# Mutating a minibinder against vacuolar protein sorting-associated protein 28

Target, vacuolar protein sorting-associated protein 28: MYSSFSPTNPTTPTDRSLDQELRLYTTNKDREKYDNMADLYGILVATEYLERAYIRDAISAQEYTPACLKLIAQYKTALNLVSDVVPDINAFIKGYKLSCPAATKRLLEVGVPATVEHASVEGSSGAKHVAETVQVFITLMDSLKLNYVAVDQIHPQLSDLIQSLNKVSTLPGDYVGKVKIRDWLITLNKMKASDEITQDQVRQLLFDLESALTEFHRSLSK

Starting minibinder: MKLKITKKMIKDLIEAMRNNDPEAPEAFEALFKEMKKEEGITFDELIDLFKEFFKEVMEEEEQ

Predicted complex (target, then binder):
């Protein structure tokens, strides 16, 4: 592979060029595995840069925490998708020559942002519930973006989200996100487990989840 | 959101990380500060763009 930084090689004018490169892998399973490995790679590097920016005080805790929570949730999703072909994540990191010690600590060892890690060390169960709730939000939104849109894929995560929200004792009673999530659970309960929600419903659910997450974050900053 | 300047700088960061460039963290910080001043991009948005380009670069290198 060239040191070229461009994702579009000067000789590759379209997305079809990328598909042609991937035809060396003759099955859809092989292509999906490499796509998932590429996603895992990107998450590791993005996390390393984010951690280093926070350690160097280049970004605030308010900027760092939500980004880190998103990356942790996306890491868990990506790792599950590659578990068959990447049994040893440390070998993957070494094999692709990644210099990501901060990401390794954050994702593989600690599992929560540095800002939450310190709060948990002080013994506060409230911070743990907040972190868990944000992780469930992000995991569900990522699943939808990855086209996991069957009722039996969405409903358990929405149920987990409501349960997580109920554990956050500092959440105001008028937090509207619970109503939106319950309405979606009612909608899904009218469907069969293998049914898929429509693309319009995916877009609306993503919007509702993003709005609920924004309001969740705002409600805790008061 | 304007992607022209951001896309080139993200590609440069991908290369720096792969080459284990010791200045890559400072380059990332400088990119974020510059983009926030000119375009109002949040750190989350920058991270999302970064991941998208890493996926493209990694797919090419898996070949």

All structures and binding effects here were computed rather than measured, and may be mistaken.

## The helical face and its margins

Our model suggested that the binder mutations K11E and D48S did not affect recognition of the target. Neither position touched it steadily before or after, and the starting design remained the incumbent, the best so far.

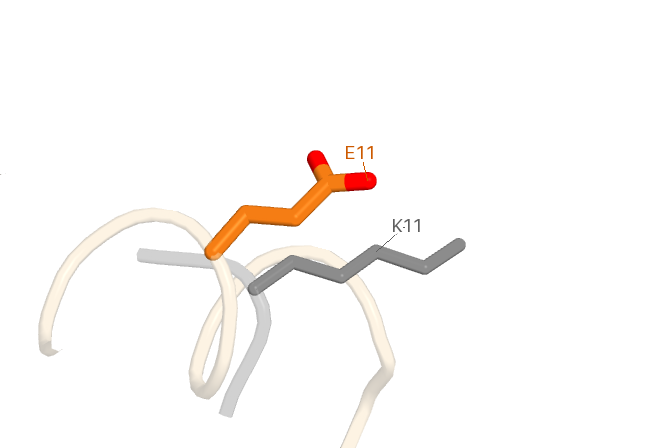
K11E, with no target residue near enough to draw; close-ups show old side chains in gray, new ones in orange and target residues in blue. The close-ups each come from a single predicted structure, whose polar contacts are dashed; the text goes by what most predictions agree on, which may be fewer bonds.

The mutant combining D12E, F32V, F54K and Q63L was predicted to bind more weakly than the incumbent. It could not be placed reliably on the target. Binder Phe32 had rested against target Ile59 and Glu63, and binder Phe54 against target Tyr41, so removing these rings was a plausible cause.

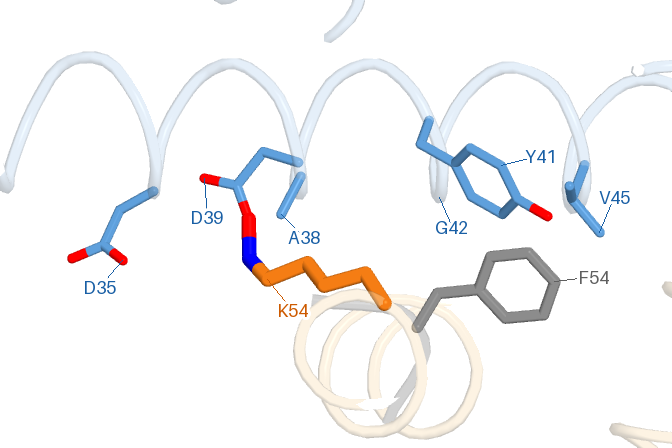
F54K near target Ala38, Tyr41, Gly42 and Val45.

Following A16P, P25A and E56S, the modelled complex was about equally stable, and the incumbent stayed. The binder shifted, and its residue 25 moved from target Arg52 to Arg56. Its Ala24 and Glu29 lost contacts while its Ile47 gained target Gly42, suggesting some latitude in placement.

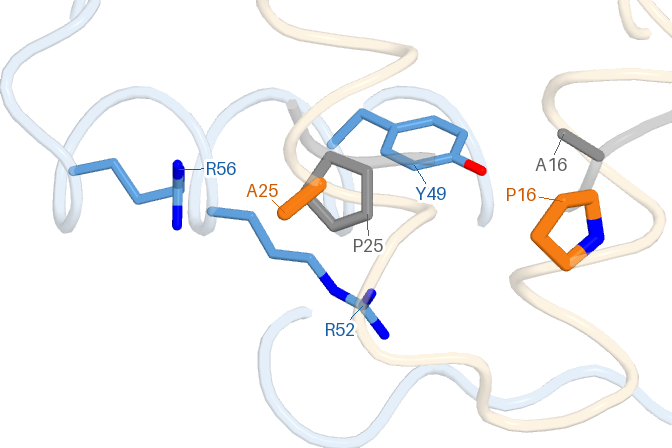
P25A and A16P with target Tyr49, Arg52 and Arg56.

According to the structural model, D44P with E61D left binding essentially unaffected. Binder Asp44 had only grazed target Lys70, and position 61 made no lasting contact. The pose shifted, breaking the salt bridge from binder Glu26 to target Arg56 at no evident cost.

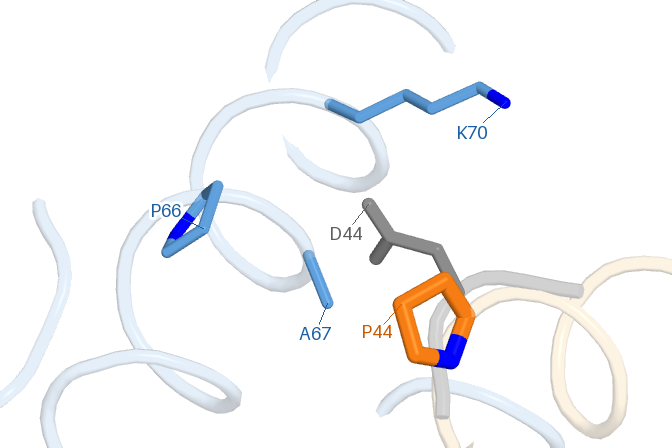
D44P beside target Pro66, Ala67 and Lys70.

For D44V, D48Q, K51G and M58L, the prediction was a regression from the incumbent. No dependable pose emerged. Binder Met58 had lain against target Tyr96, and binder Lys51 had brushed target Gly42 and Ile43. Glycine may have left a gap or loosened the binder's third helix.

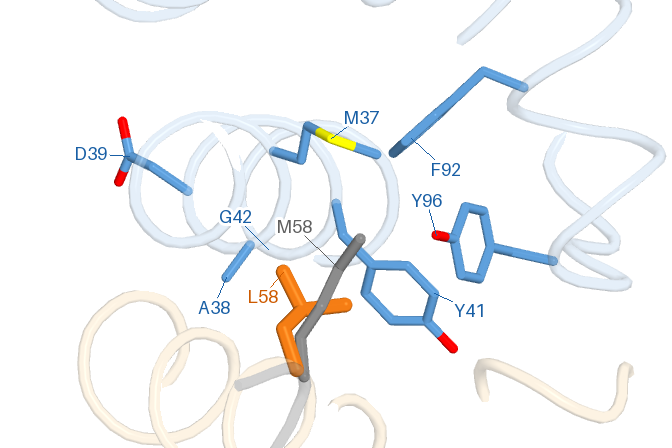
M58L, overlaid on the earlier pose, near target Ala38, Tyr41 and Tyr96.

In the F43M, E59R mutant, the predicted association was stronger, making it the new incumbent. Binder Met43 touched target Ala67 more lightly than phenylalanine had, binder Arg59 found no steady partner, and binder Met17 gained target Ser99. These contacts did not readily explain the improvement.

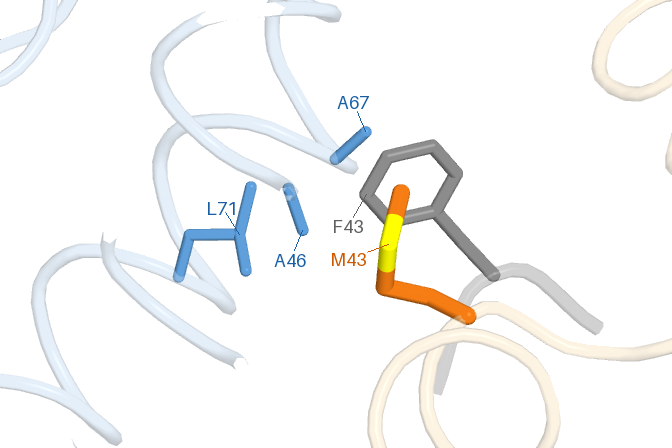
F43M with target Ala46, Ala67 and Leu71.

## The nonpolar center and its polar neighbors

Our model suggested that R18E with I47L hindered recognition. Binder Arg18 had hydrogen-bonded to the backbone of target Tyr96 and leaned on target Lys97, whereas glutamate only skimmed that region. Binder Leu47 kept target Leu71 and added Ala46, so the lost arginine seemed the likelier cause. Binder Ile14 also left target Tyr41.

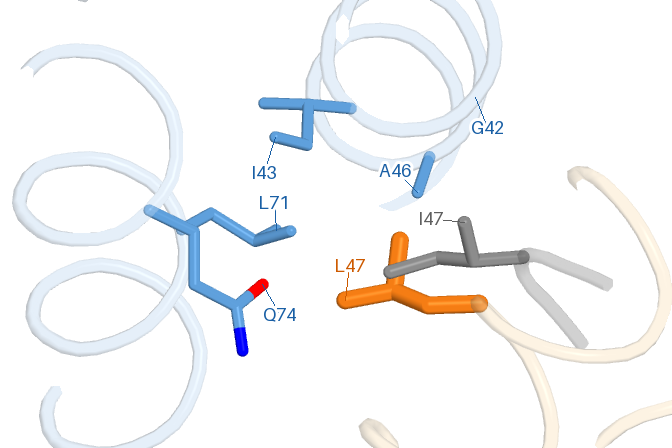
I47L among target Ile43, Ala46 and Leu71.

The F32M, I47V mutant was also expected to bind more weakly than the incumbent. Its position on the target was uncertain. Binder Phe32 had covered target Ile59, and binder Ile47 target Leu71; a flexible methionine and a shorter valine may have filled these nonpolar sites less well.

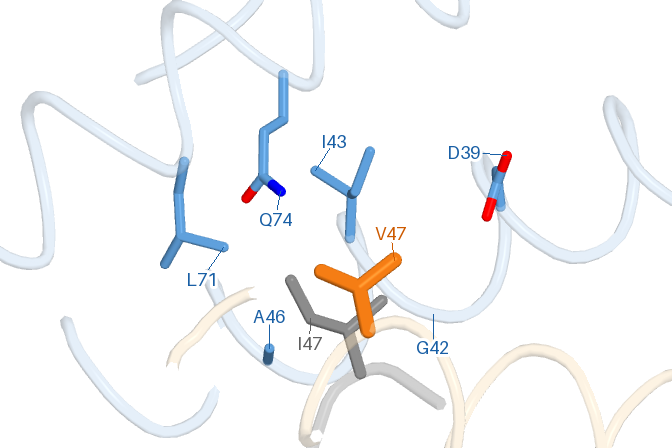
I47V, overlaid on the earlier pose, near target Ile43, Ala46 and Leu71.

Following N20E, F32Y, D44E and K51L, the modelled complex was far more stable, and this mutant became the incumbent. Binder Tyr32 kept a ring against target Ile59 and added a hydrogen bond to target Glu63. Binder Leu51 exchanged a salt bridge with target Asp39 for packing against Gly42 and Ile43, a surface suited to a nonpolar side chain.

Binder Glu44 likewise traded a salt bridge with target Lys70 for contact with Pro66 and Ala67. Binder Glu20 preserved the hydrogen bond to target Ser99, and binder Met43 settled against target Leu50 and Ala67. Closer packing probably contributed, though no single mutation could be credited.

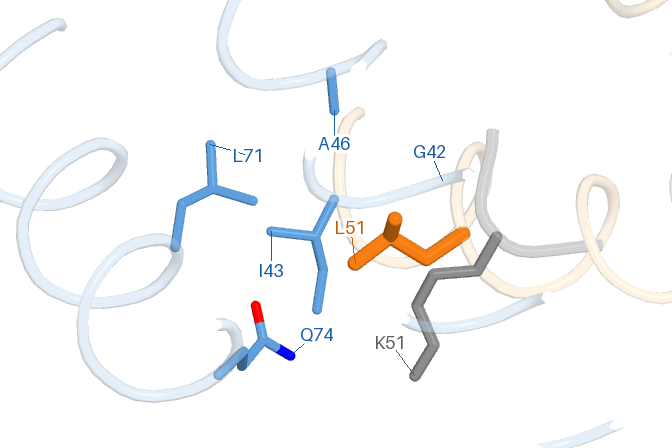
K51L with target Gly42, Ile43, Ala46 and Leu71.

According to the structural model, I14V, E20K and Y32R greatly decreased binding. Binder Val14 lost target Tyr41, binder Lys20 lost the hydrogen bond to target Ser99, and binder Leu13 left target Tyr49. Binder Arg32 formed a salt bridge with target Glu63 and a hydrogen bond to the Ala58 backbone, but no longer covered Ile59. The new polar bonds apparently could not offset the losses.

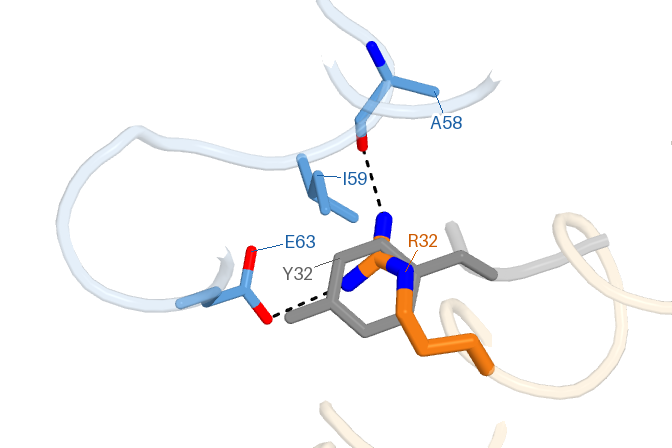
Y32R with target Ala58, Ile59 and Glu63.

## The charged rims and the target tyrosines

For P25D with M58L, the prediction was no real change from the incumbent. Binder Asp25 gained a salt bridge to target Arg52, while those from binder Glu26 to target Arg56 and binder Arg59 to target Asp35 disappeared. Binder Leu58 kept target Ala38 but lost Tyr41. Its tolerance here suggested that M58L alone had not caused the earlier regression.

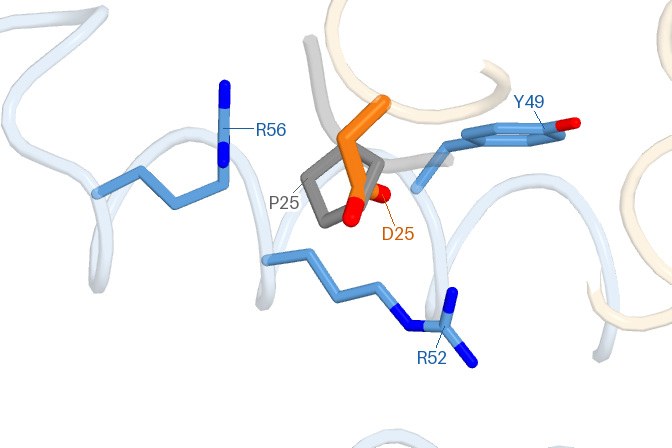
P25D with target Tyr49, Arg52 and Arg56.

In the R18K, K55Y mutant, the computed association was about as strong as the incumbent's. Binder Lys18 stayed positive but lost arginine's hydrogen bond, which in this incumbent went to target Tyr41. Binder Tyr55 replaced a salt bridge to target Asp39 with packing and a hydrogen bond to Asp35, perhaps an even exchange.

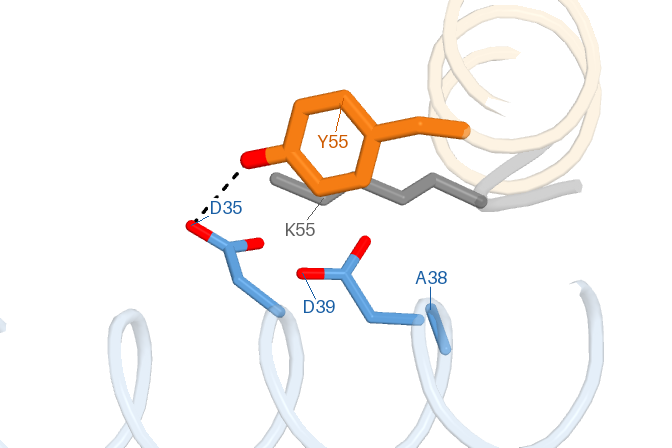
K55Y with target Asp35, Ala38 and Asp39.

Our model suggested that L13Y, R18I, E26F and D48S hindered recognition. Binder residue 13 lost its packing and backbone hydrogen bond with target Tyr49. Binder Ile18 touched target Tyr41 without hydrogen bonding, binder Phe26 met target Arg56 without a salt bridge, and binder Ser48 held target Lys70 by a hydrogen bond instead of a charge pair. The polar losses may have accumulated.

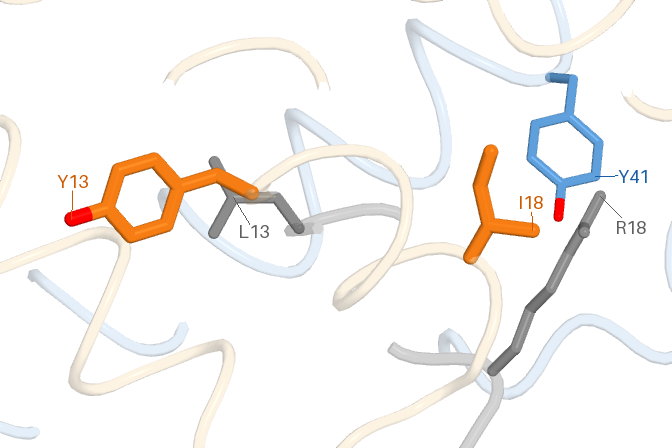
R18I and L13Y, with target Tyr41 drawn.

Predicted binding of the E44G, M58Q mutant was on par with the incumbent's. Binder Gly44 gave up target Pro66 and scarcely reached Ala67. Binder Gln58 kept target Ala38 but lost Tyr41, while binder Phe54 gained Ala38. Neither original side chain appeared essential.

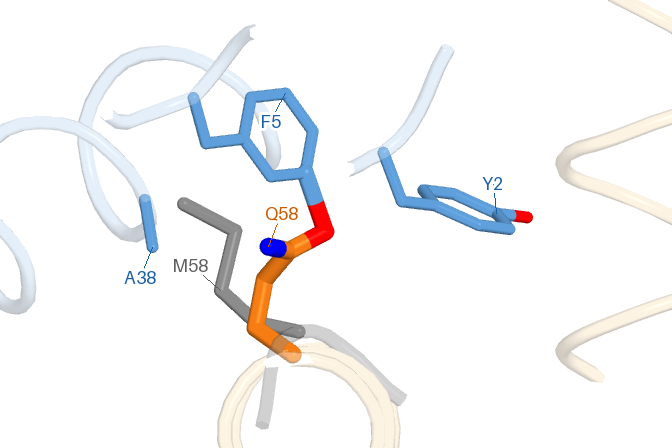
M58Q with target Tyr2, Phe5 and Ala38.

Following F28I and E62I, the modelled complex was less stable. Binder residue 28 still met target Tyr49 and residue 62 still met target Tyr34, although binder Pro25 lost target Arg52. The contacts explained little; isoleucine may have matched Tyr49 less well than a broad aromatic ring.

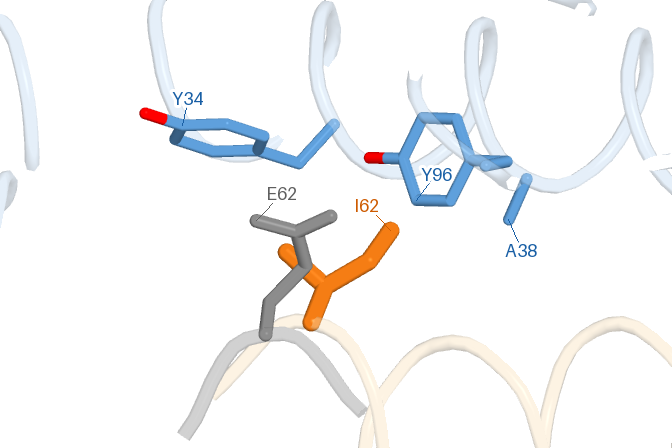
E62I with target Tyr34, Ala38 and Tyr96.

## The third helix and the binder's body

According to the structural model, E44Q with R59S left binding about the same. Binder Gln44 touched target Ala67 and Lys70 rather than Pro66 and Ala67, and binder Met43 lost Ala67. Binder Ser59 gave up the salt bridge to target Asp35, which therefore seemed dispensable.

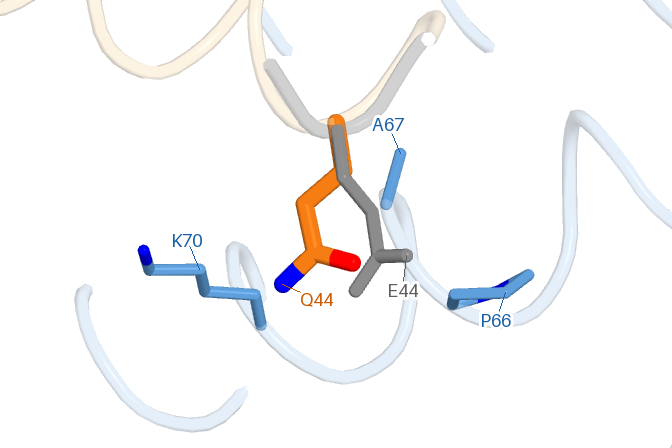
E44Q with target Pro66, Ala67 and Lys70.

For L3E, I47L and F53Y, the prediction was a large improvement on the incumbent, and all were kept. Binder Leu47 met target Leu50 and Leu71 just as isoleucine had, while binder positions 3 and 53 stayed clear of the target. Binder Arg18 gained packing against target Tyr41, and binder Pro25 reached target Tyr49 as Leu13 left it. Binder Met17 lost target Glu48.

The contacts did not account for so large a gain, which may have reflected an adjustment within the binder. Since I47L had earlier accompanied a regression, its effect probably depended on, or was masked by, other mutations.

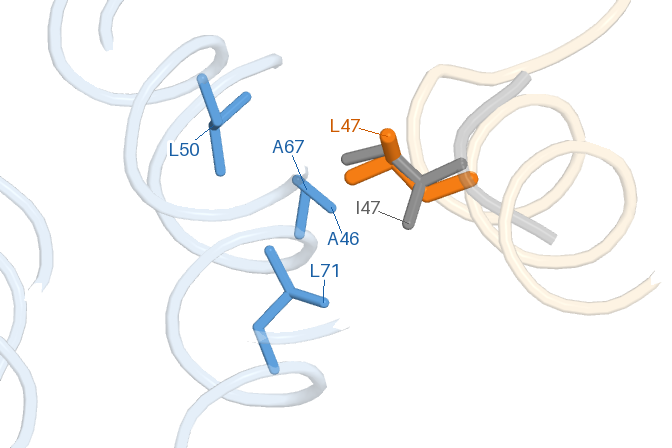
I47L among target Ala46, Leu50, Ala67 and Leu71.

## The whole interface

That mutant was the best overall and was predicted to bind far better than the starting design. It carried L3E, N20E, F32Y, F43M, D44E, I47L, K51L, F53Y and E59R.

Final minibinder: MKEKITKKMIKDLIEAMRNEDPEAPEAFEALYKEMKKEEGITMEELLDLFLEYFKEVMREEEQ

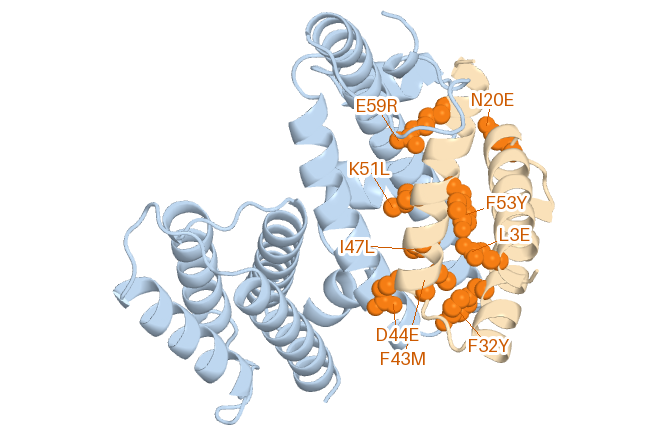
The final complex, with the target pale blue, the binder pale orange and side chains differing from the start as orange spheres.

The predictions favored a broad nonpolar center. Binder Met43 and Leu47 covered target Leu50, Ala67 and Leu71, while binder Phe50, Leu51 and Phe54 covered the stretch from target Tyr41 to Ala46. Binder Met17 and Phe28 lay against target Tyr49. At binder position 32 they favored an aromatic ring, particularly tyrosine, which could both cover target Ile59 and hydrogen-bond to Glu63.

Around this center, the favored designs kept a positive residue at binder position 18, near target Tyr41, and acidic residues facing target Arg56. Individual salt bridges often appeared replaceable, and binder positions 25, 44, 55, 58 and 59 tolerated varied side chains.

The predictions argued against removing the rings at binder positions 28, 32 and 54, shrinking residues 47 and 51, or removing the positive charge at 18. Each warning came from combined mutations and remains an inference, but together they favored preserving nonpolar coverage over adding charge pairs.